# Designing a minibinder against ribosome maturation factor RimP

The binder covers a surface of RimP, from an Ignavibacteria bacterium, made of an exposed strand edge, a neighbouring helix and the loops around them. Such an edge offers backbone hydrogen bonds to a partner strand.

Target sequence: MGCETHFFFAEMENQLNKLIFGFLGEKGYGIIDMIERGERGTKVVEIFVDNEEGLMLDELAKLNRDLNRMIDDNFPVNDISKLVISSPGAERPFKYIWQLKKHLGRILEIEFENGEKTEGKLLEADEESNGILMIEVVNKNSPKISTGEIRAVNFGDIKEVKVKISFSK

Starting binder, 77 residues: MLSEVRLNQLSDGYPIEARYDLDSDTLTIYRNPGTDDEEEIARINLDDADVIEIKVDGVTFEQQDDGSFLRVEDDDE

Binder Leu2, Glu4 and Arg6 pair with the target backbone between Ser81 and Ser87, while binder Val5 and Leu7 rest against target Leu57 and Leu60. All structures and outcomes here are model predictions, not experimental results. Each mutant is compared with the parent sequence, the best design so far, and every change is in the binder.

## 1. Ser11Gly

Predicted engagement of the target wanes with Ser11Gly. Binder Ser11 only grazes the target, and the mutant cannot be placed reliably. Flexible glycine may loosen the first strand. The parent sequence stays.

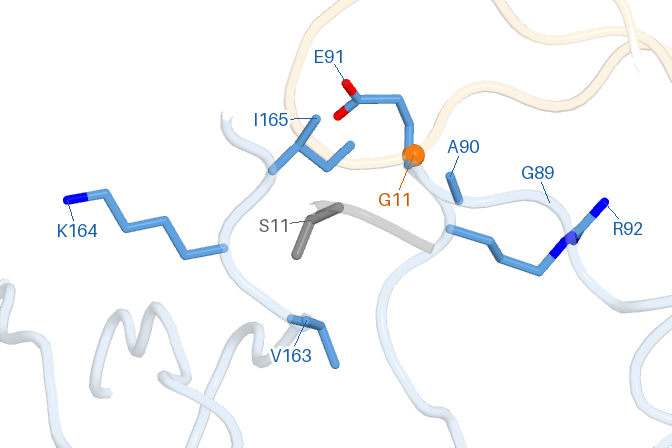
Ser11Gly overlaid on the parent pose near target Lys164 and Ile165, with the old side chain gray, the new residue orange and target residues blue. In every panel, a dashed line is a polar contact in that particular model; the description keeps to bonds found in a majority of the models.

## 2. Asn8His/Pro15Tyr/Leu46Lys/Leu70Glu

Modelled affinity after these changes stands far above the parent's. Binder His8 adds a hydrogen bond to the backbone of target Ser87 and reaches Pro88. Binder Tyr15 trades proline's contact with target Phe167 for packing against Gly89 and Ala90 and hydrogen bonds to Ala90 and Glu91. Binder Lys46 and Glu70 make no lasting contact. A better grip on the loop plausibly helps, but the pose also shifts and no change is isolated. All four are carried forward.

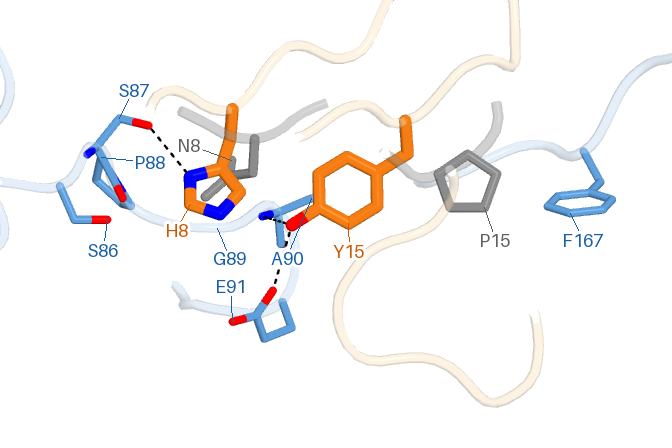
Asn8His/Pro15Tyr beside target Ser86 through Glu91 and Phe167.

## 3. Glu4Trp/Val5Ser/His8Ser/Asp12His

The predicted consequence for complex formation is a large loss. No reliable pose emerges. Serines may sacrifice binder Val5's packing on the target helix and His8's hold on the loop, though the cause is unresolved. The mutant is discarded.

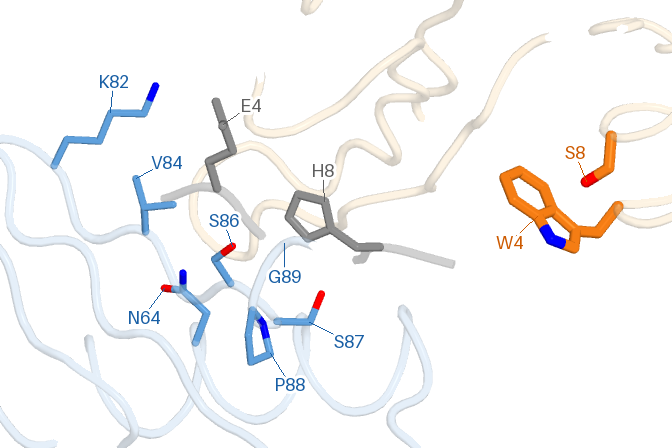
Glu4Trp/His8Ser overlaid on the parent pose near target Lys82 and Ser87.

## 4. Leu7Ile/His8Gln/Gly13Pro/Leu22Met

With these changes, affinity is expected to fall sharply. In the retained parent, binder Leu7 nestles among target Leu55, Met56, Leu57 and Leu60. Isoleucine may fit differently, or proline may distort the binder loop, but without a dependable pose these are guesses.

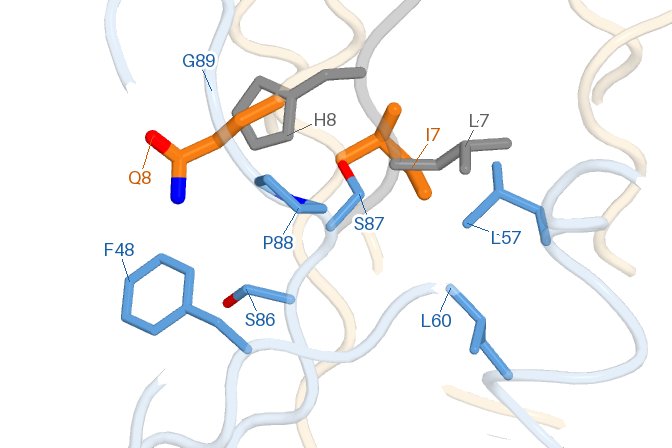
Leu7Ile/His8Gln near target Leu57, Leu60 and Ser87.

## 5. Leu22Ile

Computed binding for Leu22Ile comes out about even with the parent, which stays. Both hydrophobic side chains lie against target Ala61 and Arg65, and isoleucine's added contact with Asn64 brings no evident benefit.

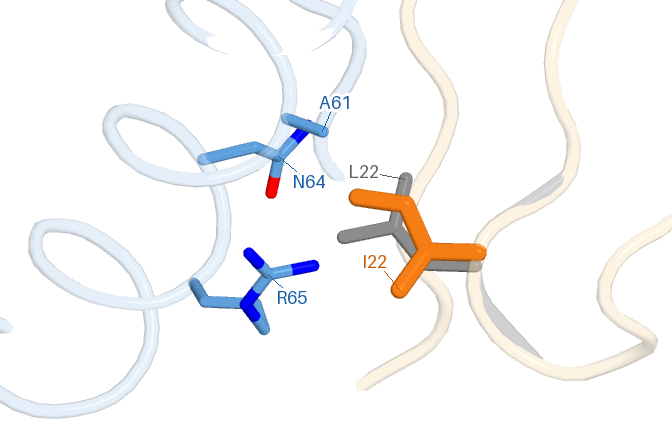
Leu22Ile beside target Ala61, Asn64 and Arg65.

## 6. Ser11Gln/Ala18Thr/Gln63Met/Glu77Gln

Predicted engagement intensifies in this mutant. Binder Thr18 packs against target Leu57, which alanine only brushed, and binder Met63 just reaches it. Neither new glutamine holds a contact. Covering that leucine may help, although binder Val5 and Leu7 lose some packing. The group becomes part of the parent sequence.

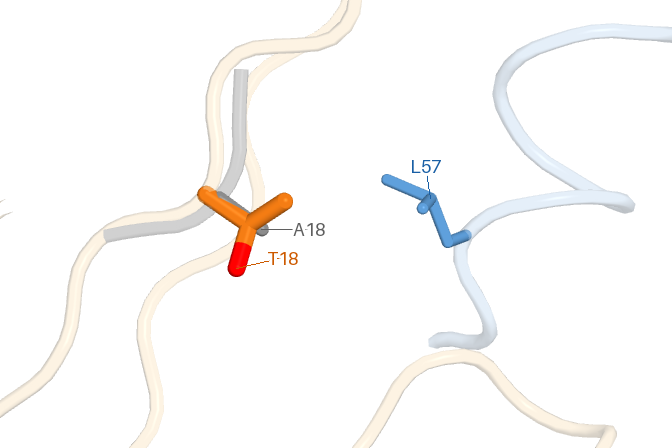
Ala18Thr beside target Leu57.

## 7. Arg6Ile

Modelled affinity after Arg6Ile stands level with the parent's. Backbone pairing and packing against target Val84 and Ser86 survive. Losing a salt bridge to target Glu46 may be offset by relief from like-charged Arg37. Arginine is kept.

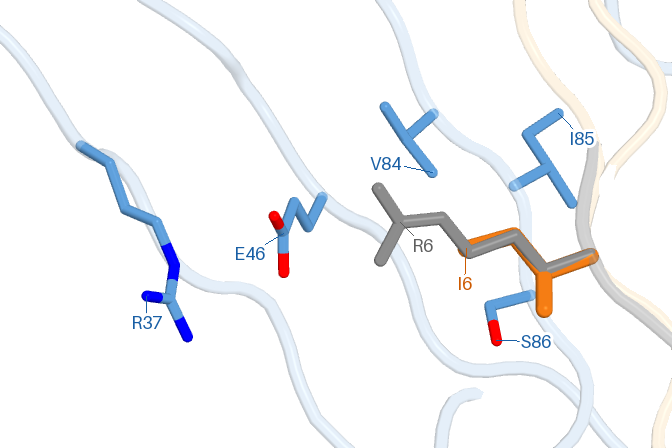
Arg6Ile among target Arg37, Glu46, Val84 and Ser86.

## 8. Leu2Glu/Ser3Asn/His8Asn/Tyr15Pro

For complex formation, these changes bring a predicted loss. Binder Pro15 gives up tyrosine's contacts with target Gly89 and Ala90. Binder Asn3 lacks serine's hydrogen bond to target Asn64, and binder Asn8 loses one to target Ser87. Any of these could contribute, and the parent stays.

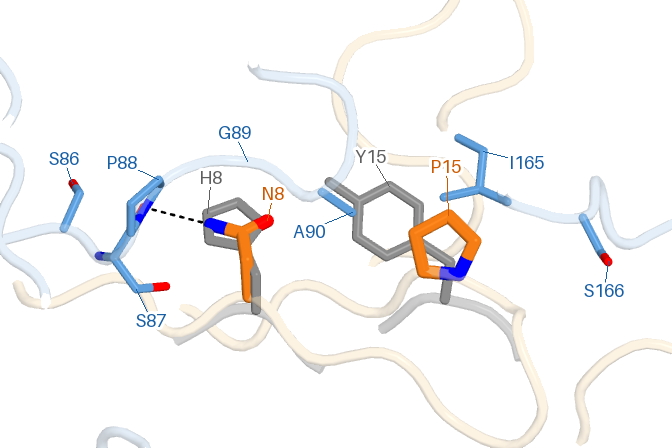
His8Asn/Tyr15Pro near target Ser87, Ala90 and Ile165.

## 9. Asp57Leu

With Asp57Leu, affinity is expected to decrease. The aspartate's contact with target Lys169 disappears, and binder Asp66 loses its hold on target Met56 and Leu57. Leucine may suit this binder loop poorly, so aspartate remains.

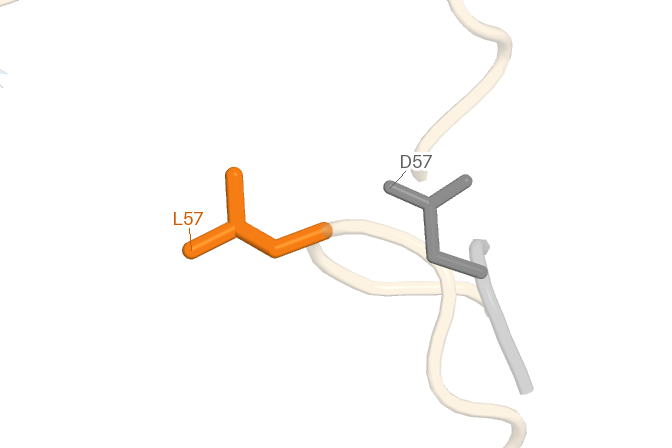
Asp57Leu, with the old binder overlaid on the new pose and no target residue close enough to draw.

## 10. Leu2Lys/Leu7Asn/Leu22Glu/Asp65Gly

Computed binding for this mutant shows parity with the parent. Binder Asn7 hydrogen-bonds to target Leu55 and Ser87, and binder Glu22 forms a salt bridge with target Arg65. These may balance losses such as binder Ser3's bond to target Asn68. Nothing is carried forward.

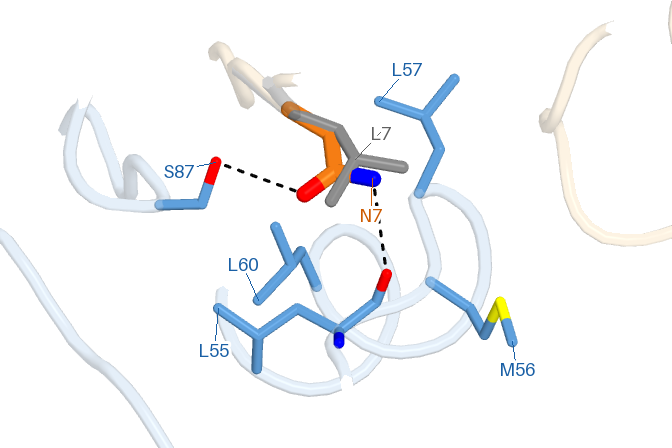
Leu7Asn among target Leu55, Leu57, Leu60 and Ser87.

## 11. Leu2Phe/Ser3Ala/Tyr15Asp/Asp57Ser

Predicted engagement wanes greatly here. Binder Phe2 preserves leucine's contacts, but Ala3 has no hydroxyl for target Asn64 and Asn68. Binder Asp15 hardly reaches target Ala90 and may be repelled by Glu91, while binder Ser57 lets go of target Lys169. These effects cannot be separated, and the mutant is dropped.

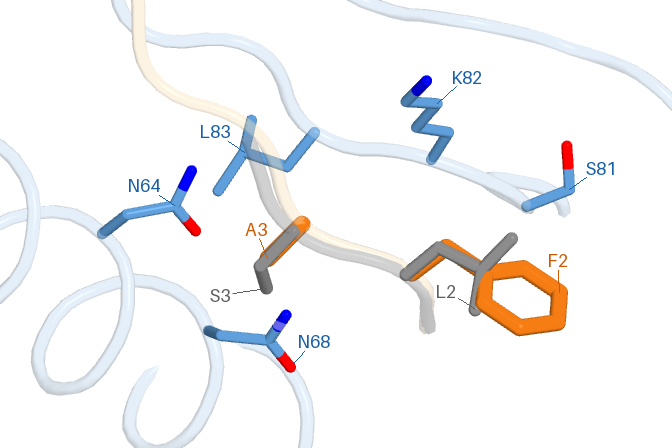
Leu2Phe/Ser3Ala near target Asn64, Asn68 and Lys82.

## 12. Leu2Phe/Glu4Gly/Leu7Phe/Asp12Glu

Modelled affinity after these changes is about level with the parent's. Binder Gly4 loses the salt bridge to target Lys82 but keeps its backbone pairing. The phenylalanines add packing against target Val84 and Met56. The parent stays.

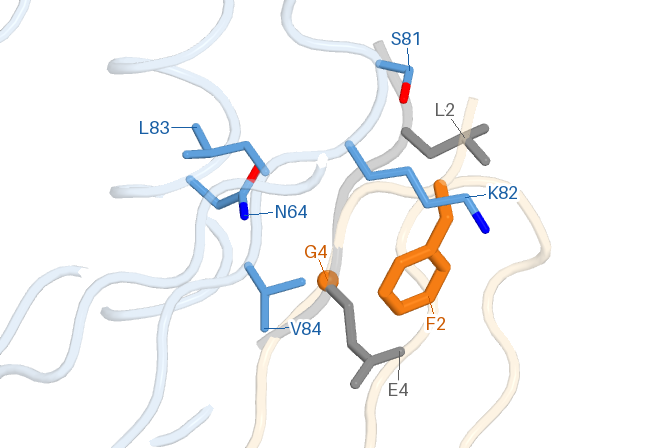
Leu2Phe/Glu4Gly along target Ser81 through Val84.

## 13. Glu4Ala

Glu4Ala makes essentially no predicted difference to complex formation. Again the bridge to target Lys82 goes while the backbone bonds remain, suggesting that this position works mainly through its backbone. Glutamate is kept.

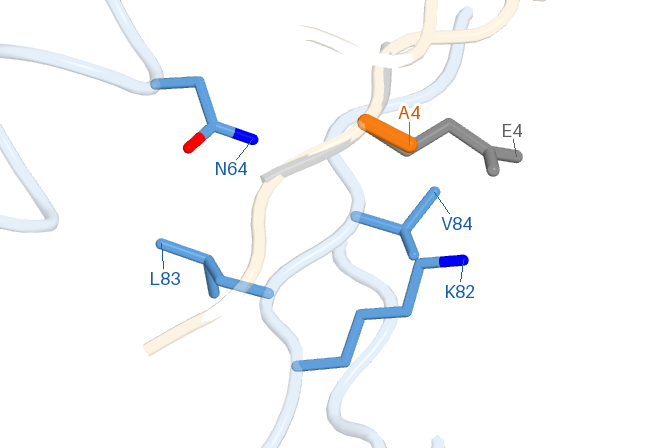
Glu4Ala near target Asn64, Lys82 and Leu83.

## 14. Tyr15Phe

With Tyr15Phe, affinity is expected to stay put. The ring still covers target Gly89 and Ala90 without hydrogen-bonding to the latter, so the hydroxyl appears dispensable. Tyrosine remains.

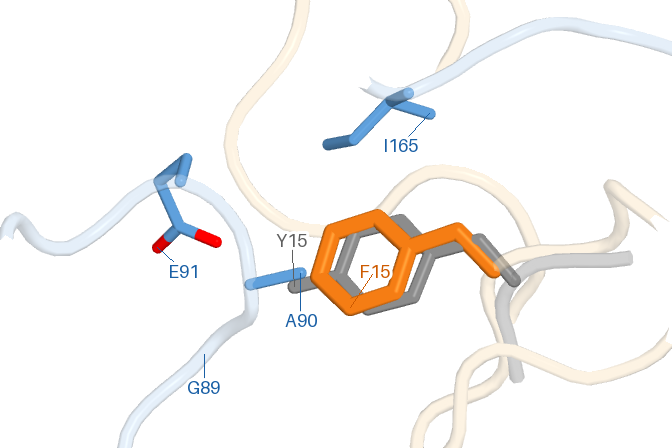
Tyr15Phe beside target Gly89, Ala90 and Glu91.

## 15. His8Asn

Computed binding for His8Asn roughly matches that of the parent, which stays. Asparagine hydrogen-bonds to target Ser87 and the backbone of Pro88 and Ala90. This change alone therefore seems unlikely to explain mutant 8.

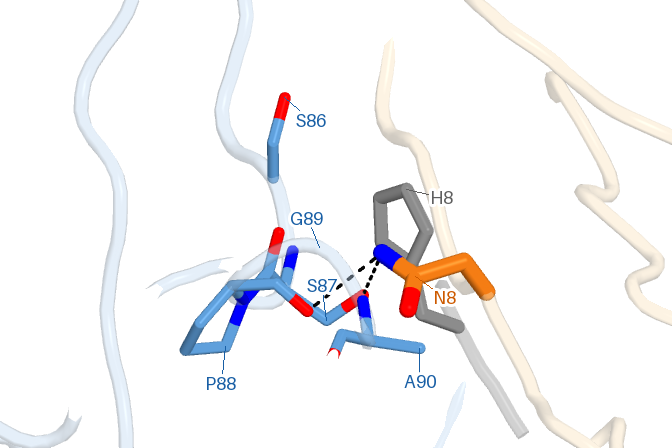
His8Asn beside target Ser86 through Ala90.

## 16. Tyr15Arg

Predicted engagement persists about unchanged with Tyr15Arg. A salt bridge to target Glu91 replaces the ring's contacts, apparently another way to hold the same loop. The change is not adopted.

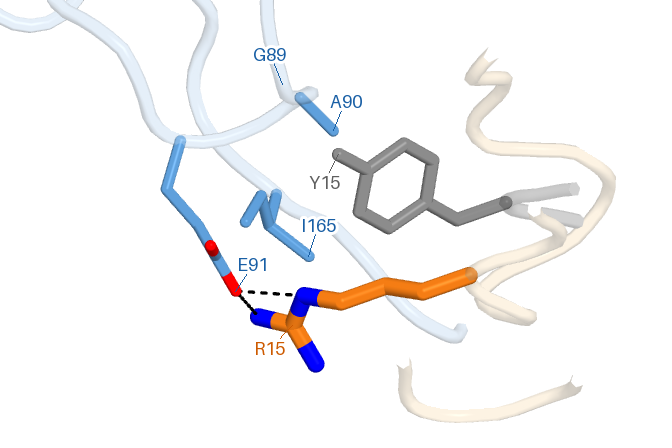
Tyr15Arg near target Ala90 and Glu91.

## 17. Leu2Val/Val5Gln/Leu7Ala/Tyr15Val

Modelled affinity after these changes stands far below the parent's, and no trustworthy pose is found. Making binder Val5 polar while shortening Leu7 and Tyr15 may strip too much packing from the target's helix and loop at once. The mutant is discarded.

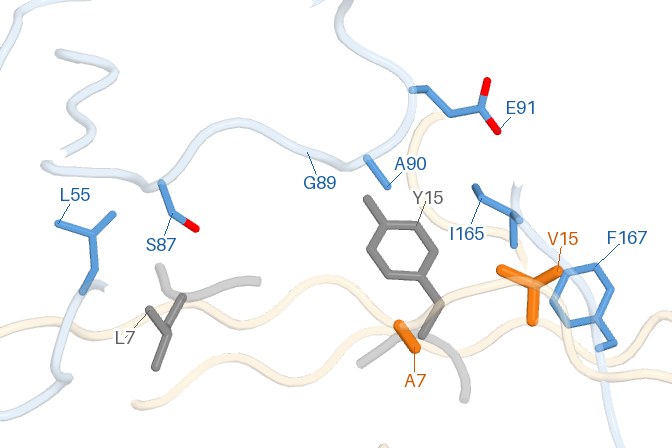
Leu7Ala/Tyr15Val overlaid on the parent pose near target Leu55, Gly89 and Ala90.

## 18. Ser68Gln

With Ser68Gln, affinity is expected to increase. The longer side chain just brushes target Leu55, and binder Arg6 gains a backbone hydrogen bond to target Ser87, while binder Val5 and Thr18 lose some packing. These contacts do not clearly explain the gain. The change is carried forward.

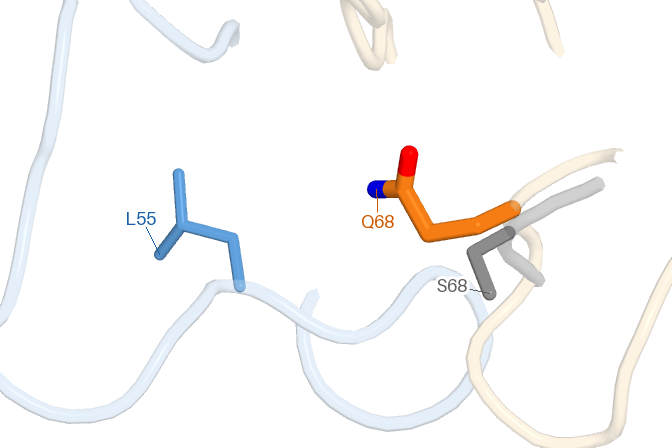
Ser68Gln beside target Leu55.

## What RimP wants from a binder

The best design combines mutants 2, 6 and 18 and is predicted to bind far better than the starting binder.

Final sequence: MLSEVRLHQLQDGYYIETRYDLDSDTLTIYRNPGTDDEEEIARINKDDADVIEIKVDGVTFEMQDDGQFERVEDDDQ

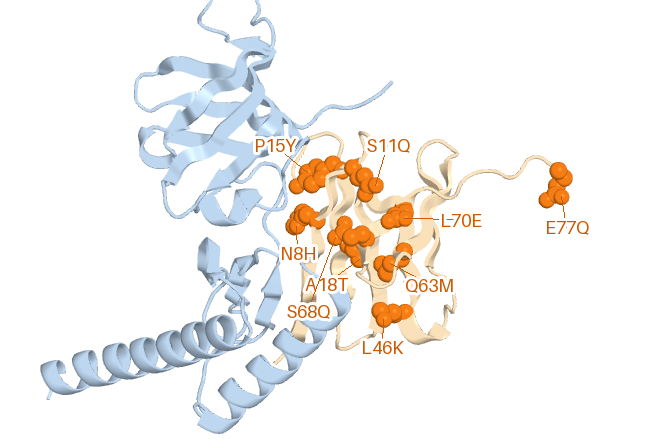
The final complex, with the target pale blue, the binder pale orange and side chains that differ from the start as orange spheres.

The predictions favor a binder strand paired with target Ser81 through Ser87. Binder positions 2, 4 and 6 supply the backbone bonds and tolerate varied side chains. Between them, the best design has serine at 3 for target Asn64 and Asn68, and valine at 5 against the helix. Leucine at 7 meets the target's leucine patch, though phenylalanine and asparagine appear in tolerated combinations.

At the target loop from Ser87 to Glu91, the models favor a hydrogen-bonding histidine or asparagine at binder position 8 and an aromatic residue or arginine at 15. They also prefer binder Asp57 and Gln68, for less obvious reasons.

The predictions argue against glycine at binder position 11 and leucine at 57. More tentatively, since they occur only alongside other changes, they disfavor replacing Ser3, polar residues at 5, alanine at 7, and proline, aspartate or valine at 15.